Client: The target is a CXXX repeat peptide modification system protein from Clostridium, possibly just one domain: MHKKILVKIKNEETNIIQNLYDKIYYLKQLESLFNKDEENWFKTKLSQDFDDIDKSISNWWQDITSKYNLDNTIIEKYYLSFEDSTIYLTN

The starting binder is a nanobody, numbered sequentially rather than by an antibody scheme: QVQLQESGGGLVQPGGSLRLSCAASGSTIGKYRYGWYRQPPGKQREWVATIYSSGIERYADSVKGRFAISRDNAKNTVYLQMNDLKPEDTAVYYCNAKKGDDDSWGQGTQVTVSS

Predicted starting complex, target first:
Amino acid sequence: MHKKILVKIKNEETNIIQNLYDKIYYLKQLESLFNKDEENWFKTKLSQDFDDIDKSISNWWQDITSKYNLDNTIIEKYYLSFEDSTIYLTN
Amino acid sequence: QVQLQESGGGLVQPGGSLRLSCAASGSTIGKYRYGWYRQPPGKQREWVATIYSSGIERYADSVKGRFAISRDNAKNTVYLQMNDLKPEDTAVYYCNAKKGDDDSWGQGTQVTVSS
Repeated sequence: MHKKILVKIKNEETNIIQNLYDKIYYLKQLESLFNKDEENWFKTKLSQDFDDIDKSISNWWQDITSKYNLDNTIIEKYYLSFEDSTIYLTN
Repeated sequence: QVQLQESGGGLVQPGGSLRLSCAASGSTIGKYRYGWYRQPPGKQREWVATIYSSGIERYADSVKGRFAISRDNAKNTVYLQMNDLKPEDTAVYYCNAKKGDDDSWGQGTQVTVSS
């Protein structure tokens, strides 16, 4: 695996996006438990929650790439390591 | 304002594979969430999979482990890789792109899995 170190960010910044991914994990577990239910309100609420978190993750990347002068047109190639708060460029 | 064109549908035997493509044209392609929906014969349209702008993927239970949604931003194309196809996967498959109030649909592509 070839990863290029781009920048180390603050732990507080990592904690923000890590909390967002924790919410994704819990929502996916919840969706798995109720996937055979045909309750439209639950599916609508779940979809809204995923949309909100997706927007928050996107905003986080926009803020981080702006703050650290990274190219925001290739965000899908960036990888943030939660362990060392380091953004890598992946191939 | 985004326009969507599906392709890749066809006739396949059970256990086979197909890859659907959804070509998107218009501005701001990378900011949409994309979904695949399907309408089986005589049934209402049902959700299959979603890929979000952040790369998060979600799947209906009926297709988990068999289907994979992906996006190539450079080609402005969303894919649905369908493996281990079953007769109940027979449907017209629709691509959807959503961003705020913009909710665009493709024309659909027929997938038929012969029993």

Where do they meet?

Consultant: On a mostly helical surface, where the target's hydrophobic Ile24, Phe50 and Ile57 lie among charged Lys28, Glu31, Asp51 and Asp54. The nanobody contributes Arg33 from CDR1, much of CDR2 and framework Asp61. All structures and binding effects here, however plausible, are computed rather than measured. Each step mutates the best design so far, called the reference, and is compared with it.

Client: What do I56R and E57Q do in CDR2?

Consultant: They are predicted to be strongly deleterious, and no reliable binding arrangement emerges. The binder's Ile56 rests against target Ile24, where a charged arginine plausibly fits poorly. Binder Glu57 hydrogen-bonds to target Lys28 through backbone, which glutamine could in principle preserve.

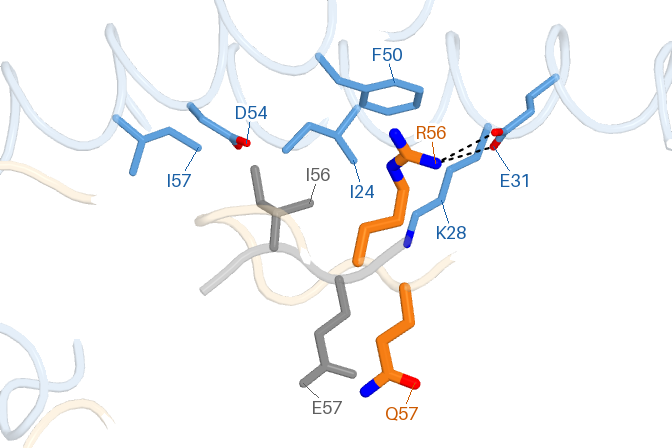
I56R and E57Q near target Ile24 and Lys28, with old side chains gray, new ones orange and target residues blue. These views use one predicted model apiece and draw its polar contacts as dashes; only those that persist from model to model count as bonds in the text.

Client: What about R33D with R58L?

Consultant: That variant underperforms badly in silico and cannot be placed with confidence. Binder Arg33 forms a salt bridge with target Asp51 and a hydrogen bond with Ser47. Binder Arg58 pairs with target Glu31 and lies against Phe50. Neither replacement is positive, and aspartate would probably repel Asp51.

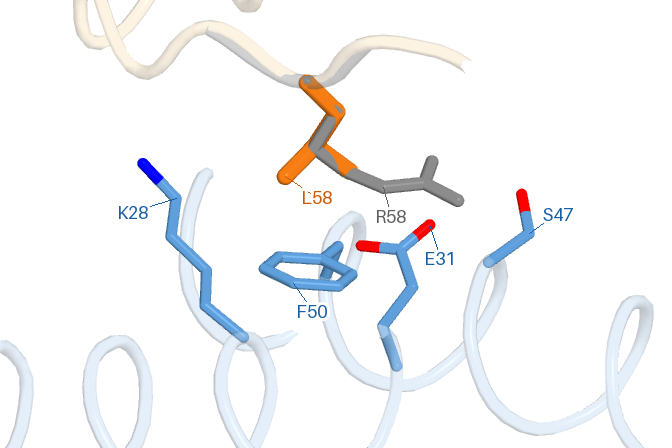
R58L, overlaid on the earlier pose, near target Glu31 and Phe50.

Client: And S53N with R58N?

Consultant: It is expected to be a much weaker binder, with no dependable pose. Binder Ser53 hydrogen-bonds to target Asp54 and Ser58. Asparagine can make such bonds too, but at binder position 58 it lacks arginine's reach and charge for target Glu31.

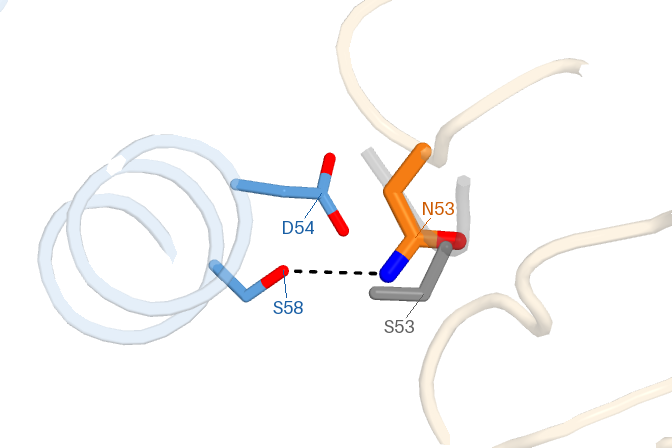
S53N beside target Asp54 and Ser58.

Client: How do Y52K and S54H fare?

Consultant: They are far inferior by the score, and the pose is uncertain. Binder Tyr52 spreads its ring over target Phe50, Asp51 and Asp54, which flexible lysine may struggle to imitate. Binder Ser54 hydrogen-bonds to target Asp54 and touches Ile57, where histidine could be too bulky.

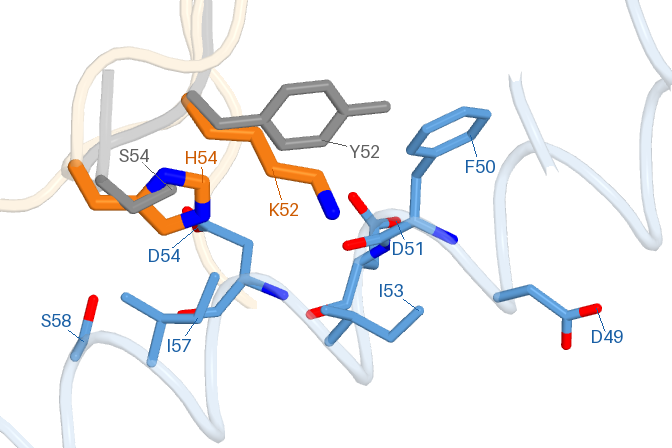
Y52K and S54H, overlaid on the earlier pose, near target Phe50, Asp51, Asp54 and Ile57.

Client: What happens with S53Q and E57T?

Consultant: The pair is predicted to be beneficial and becomes the reference. Binder Gln53 has a backbone hydrogen bond to target Asp54, replacing serine's bonds to Asp54 and Ser58. Binder Thr57 keeps the backbone bond to target Lys28, so that link needs no acidic side chain. These contacts do not explain the gain.

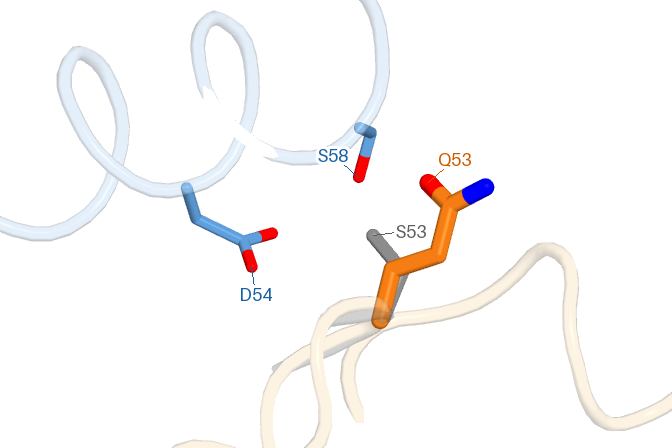
S53Q beside target Asp54 and Ser58.

Client: On that design, what about Y52R and R58L?

Consultant: The variant underperforms by a wide margin in silico, without a credible pose. An arginine near target Asp51 and Asp54 sounds reasonable, but both binder side chains that rest on target Phe50 are replaced, and leucine cannot pair with Glu31.

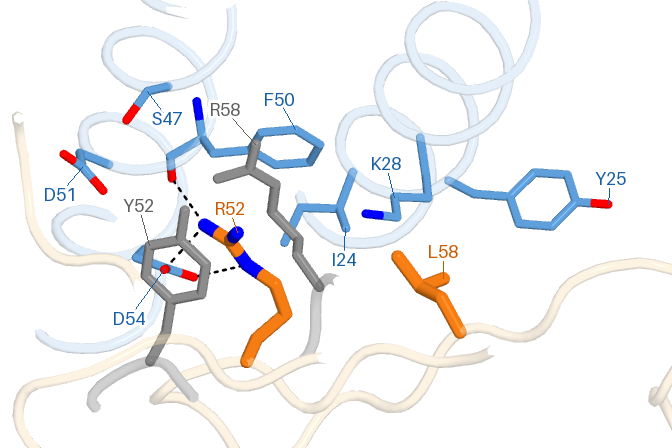
Y52R and R58L near target Phe50, Asp51 and Asp54.

Client: And R33T with Y52H?

Consultant: A much weaker binder is expected, and its placement is unresolved. Threonine cannot reproduce the salt bridge from binder Arg33 to target Asp51. Histidine keeps a ring at binder position 52, though a smaller, more polar one that may cover target Phe50 less well.

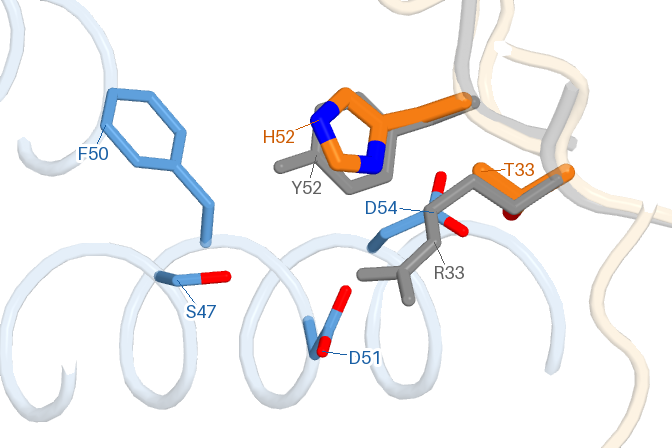
R33T and Y52H, overlaid on the earlier pose, near target Phe50 and Asp51.

Client: Where do S54Q and R58Y leave things?

Consultant: They are predicted to be highly deleterious, with no trustworthy complex. Glutamine may crowd the spot binder Ser54 occupies against target Asp54 and Ile57. Tyrosine might lie on target Phe50 as binder Arg58 does, but offers no charge for Glu31.

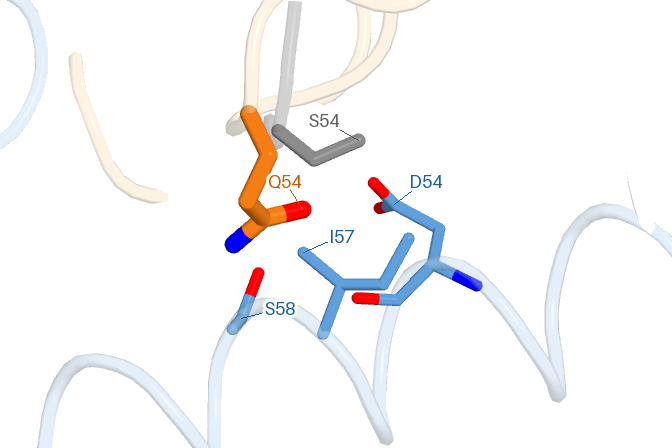
S54Q, overlaid on the earlier pose, near target Asp54, Ile57 and Ser58.

Client: What do R33K and I56F give?

Consultant: This variant outperforms the reference in silico and replaces it. Binder Lys33 preserves the salt bridge to target Asp51. Where binder Ile56 touches only target Ile24, Phe56 also reaches Phe50, Asp54 and Ile57. The ring plausibly fills this largely hydrophobic patch better, though its effect cannot be separated from the lysine's.

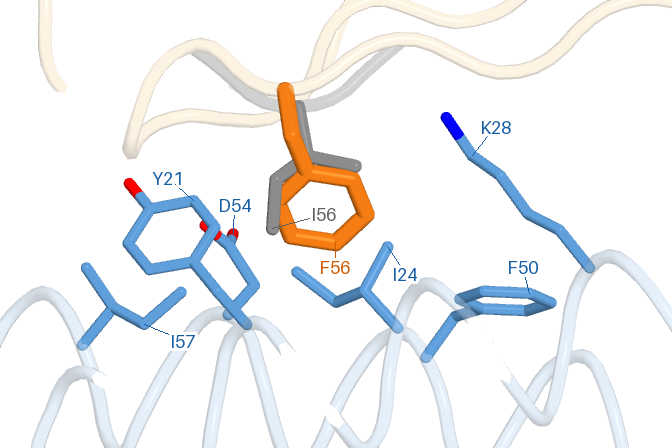
I56F among target Ile24, Phe50, Asp54 and Ile57.

Client: From there, how about F56W and R58F?

Consultant: The result is far inferior by the score and has no reliable pose. Tryptophan may be too large for the space binder Phe56 fills between target Ile24 and Ile57. Losing binder Arg58's salt bridge to target Glu31 could also account for it.

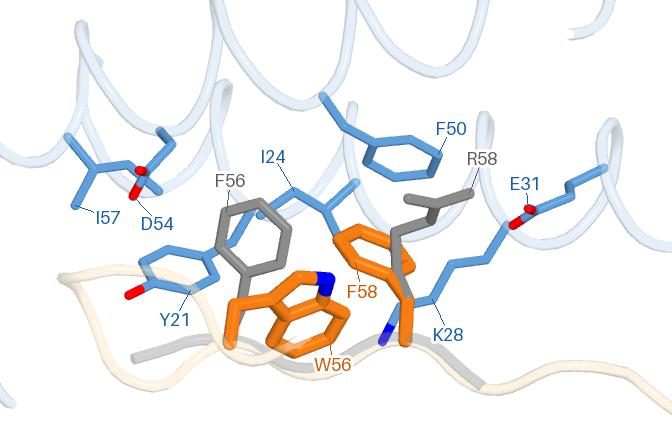
F56W and R58F, overlaid on the earlier pose, near target Ile24, Glu31, Phe50 and Ile57.

Client: And Y52I with R58V?

Consultant: It is expected to be a far weaker binder, and it docks differently. Binder Ile52 touches target Phe50, Asp54 and Ile57, but not Asp51 as tyrosine does. Binder Val58 lies on target Tyr25, away from arginine's partners Glu31 and Phe50. These new hydrophobic contacts apparently do not make up for the old ones.

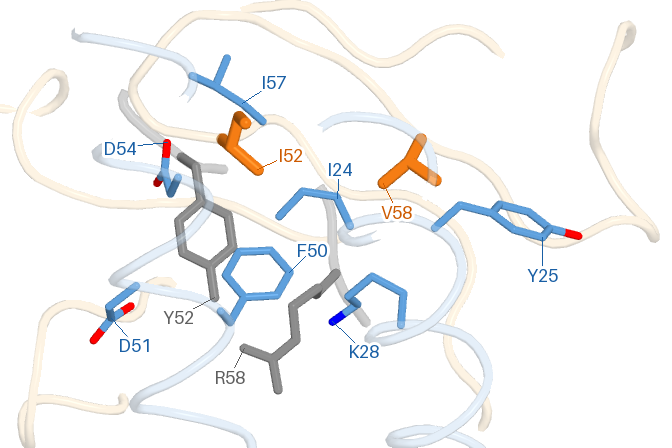
Y52I and R58V near target Tyr25, Phe50, Asp54 and Ile57.

Client: What about F56L and R58K?

Consultant: Together they underperform severely in silico, leaving the pose in doubt. Leucine would probably cover less of the target's Ile24 and Phe50 patch than binder Phe56. Lysine keeps binder Arg58's charge but lacks its flat guanidinium group, which may matter for meeting target Glu31 while lying on Phe50.

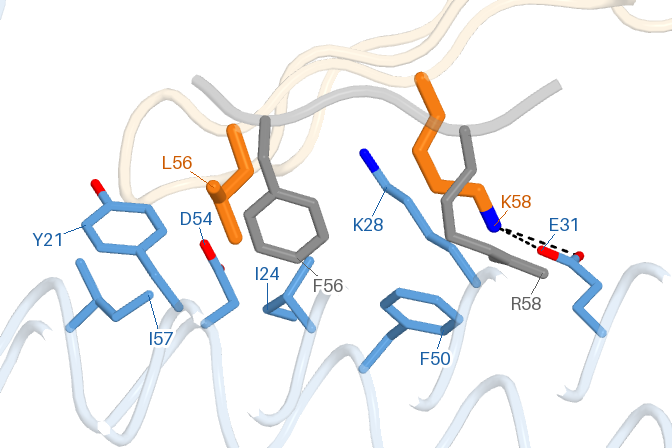
F56L and R58K near target Ile24, Glu31, Phe50 and Ile57.

Client: How does Y52W do with T57D?

Consultant: The prediction is strongly deleterious, with no convincing placement. Tryptophan may not fit where binder Tyr52 meets target Phe50, Asp51 and Asp54. Charge alone is an unlikely objection to aspartate, since the starting binder has glutamate there, bonded through backbone to target Lys28.

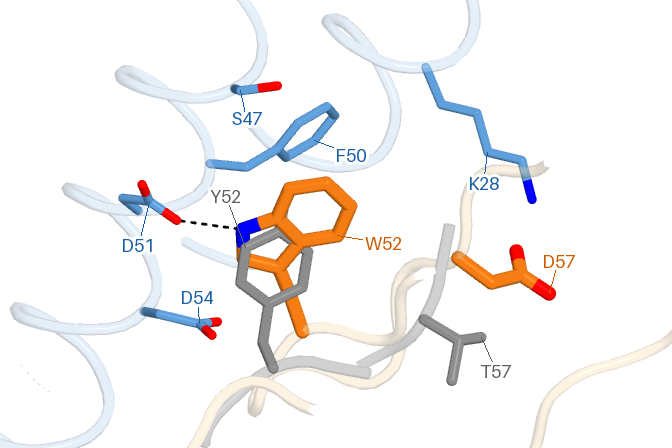
Y52W and T57D near target Lys28, Phe50, Asp51 and Asp54.

Client: And S54D with T57I?

Consultant: That design is markedly inferior by the score, and its pose is undetermined. Replacing binder Ser54 with aspartate would put a negative charge beside the target's own Asp54, a likely repulsion. Isoleucine could in principle keep binder Thr57's backbone bond to target Lys28, so its role is unclear.

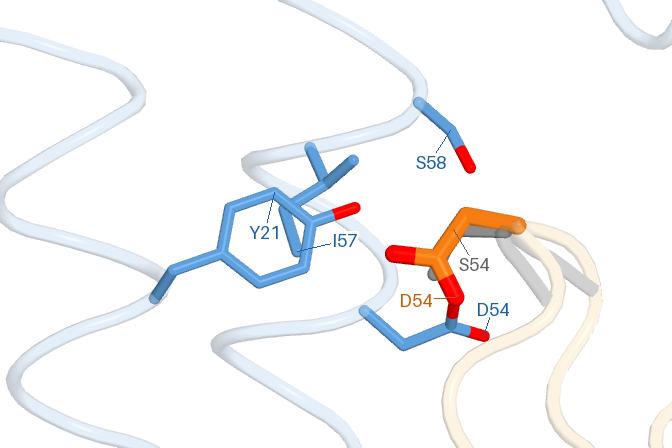
S54D, overlaid on the earlier pose, near target Asp54, Ile57 and Ser58.

Client: What comes of Y52M and R58F?

Consultant: A much weaker binder is expected, in a shifted pose. Binder Met52 touches target Ile24, Phe50 and Asp54, dropping Asp51. Binder Phe58 trades target Glu31 and Phe50 for Ile24, Tyr25 and Lys28. The binder's Tyr37 and Trp47 now reach target Lys28, and its Ser54 moves from target Ile57 to Ser58. Meanwhile binder Phe56 comes away from target Phe50 and Asp54, so the shift seems to cost packing beyond the mutated positions.

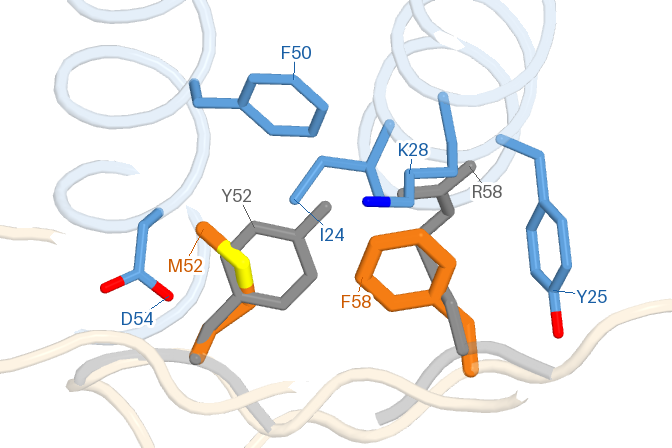
Y52M and R58F, with the old binder overlaid on the new pose, near target Ile24, Tyr25, Lys28 and Phe50.

Client: What about Y52D and F56L?

Consultant: They underperform heavily in silico, and no pose is dependable. Both binder rings on target Phe50 disappear, and the new aspartate would face the like charges of target Asp51 and Asp54.

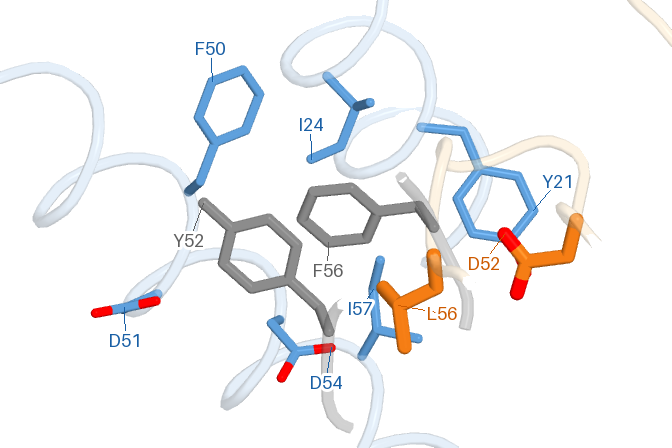
Y52D and F56L near target Ile24, Phe50, Asp51 and Asp54.

Client: And Y52I with T57V?

Consultant: This is predicted to be very deleterious, with the complex left uncertain. Valine resembles binder Thr57 in shape and need not break the backbone bond to target Lys28. Suspicion therefore falls more on losing binder Tyr52's broad contact with target Phe50, Asp51 and Asp54.

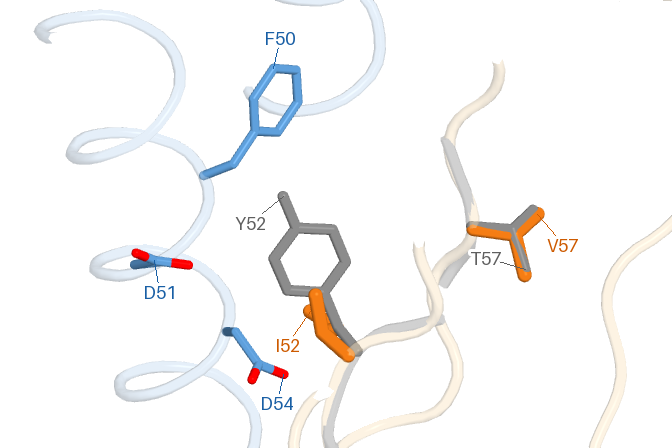
Y52I and T57V, overlaid on the earlier pose, near target Phe50, Asp51 and Asp54.

Client: How do Y34T and S54A turn out?

Consultant: The variant is superior by the score and becomes the reference. Binder Ala54 gives up serine's side-chain hydrogen bond to target Asp54 but keeps the backbone bond and the contact with Ile57. Small size may matter more here than a hydroxyl. Neither tyrosine nor threonine at binder position 34, in CDR1, steadily touches the target, so the contacts leave the gain unexplained.

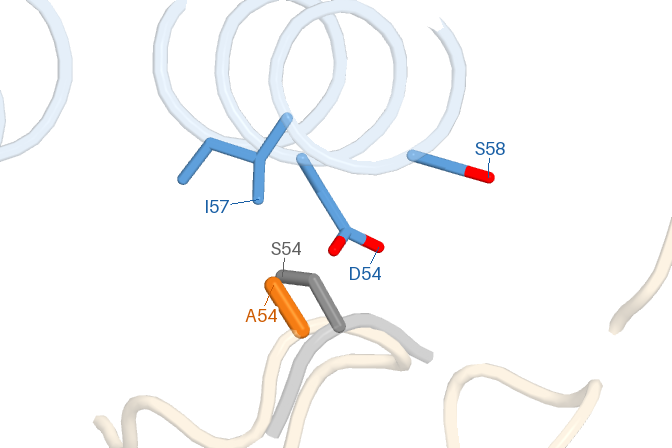
S54A beside target Asp54, Ile57 and Ser58.

Client: Which design is best overall?

Consultant: That one, carrying R33K, Y34T, S53Q, S54A, I56F and E57T. It has a confidently modelled interface and is expected to be a much stronger binder than the start: QVQLQESGGGLVQPGGSLRLSCAASGSTIGKYKTGWYRQPPGKQREWVATIYQAGFTRYADSVKGRFAISRDNAKNTVYLQMNDLKPEDTAVYYCNAKKGDDDSWGQGTQVTVSS

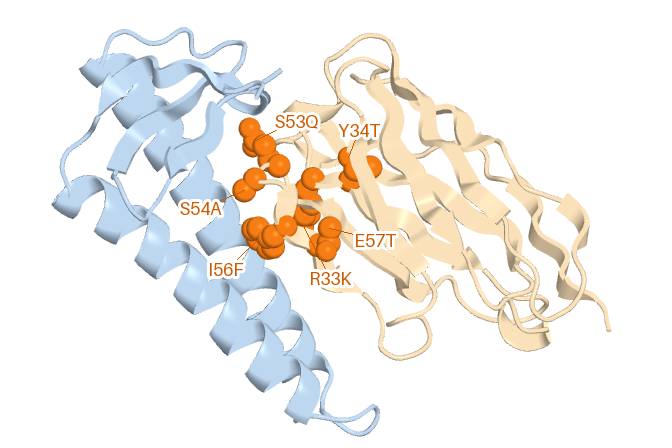
The final complex, with the target pale blue, the binder pale orange and side chains that differ from the start as orange spheres.

Client: So what does this target want from a binder?

Consultant: The predictions favor packing around the target's Phe50, flanked by salt bridges. On the binder, that means Tyr52 over target Phe50, Asp51 and Asp54, and Phe56 against target Ile24, Phe50 and Asp54. It also means lysine or arginine at binder position 33 for target Asp51, and binder Arg58 for target Glu31 and Phe50.

Binder Gln53, Ala54 and Thr57 supply backbone hydrogen bonds, the first two to target Asp54 and the last to Lys28, and position 54 seems best kept small. Framework Asn73 adds a contact with target Glu76.

Because the mutations come in pairs, these individual preferences are inferences. Still, every variant replacing binder Tyr52 or Arg58 fares far worse, even with a similar residue. The predictions favor keeping both, and avoiding bulk at binder position 54, arginine or tryptophan at 56, and acidic side chains facing the target's Asp51 and Asp54.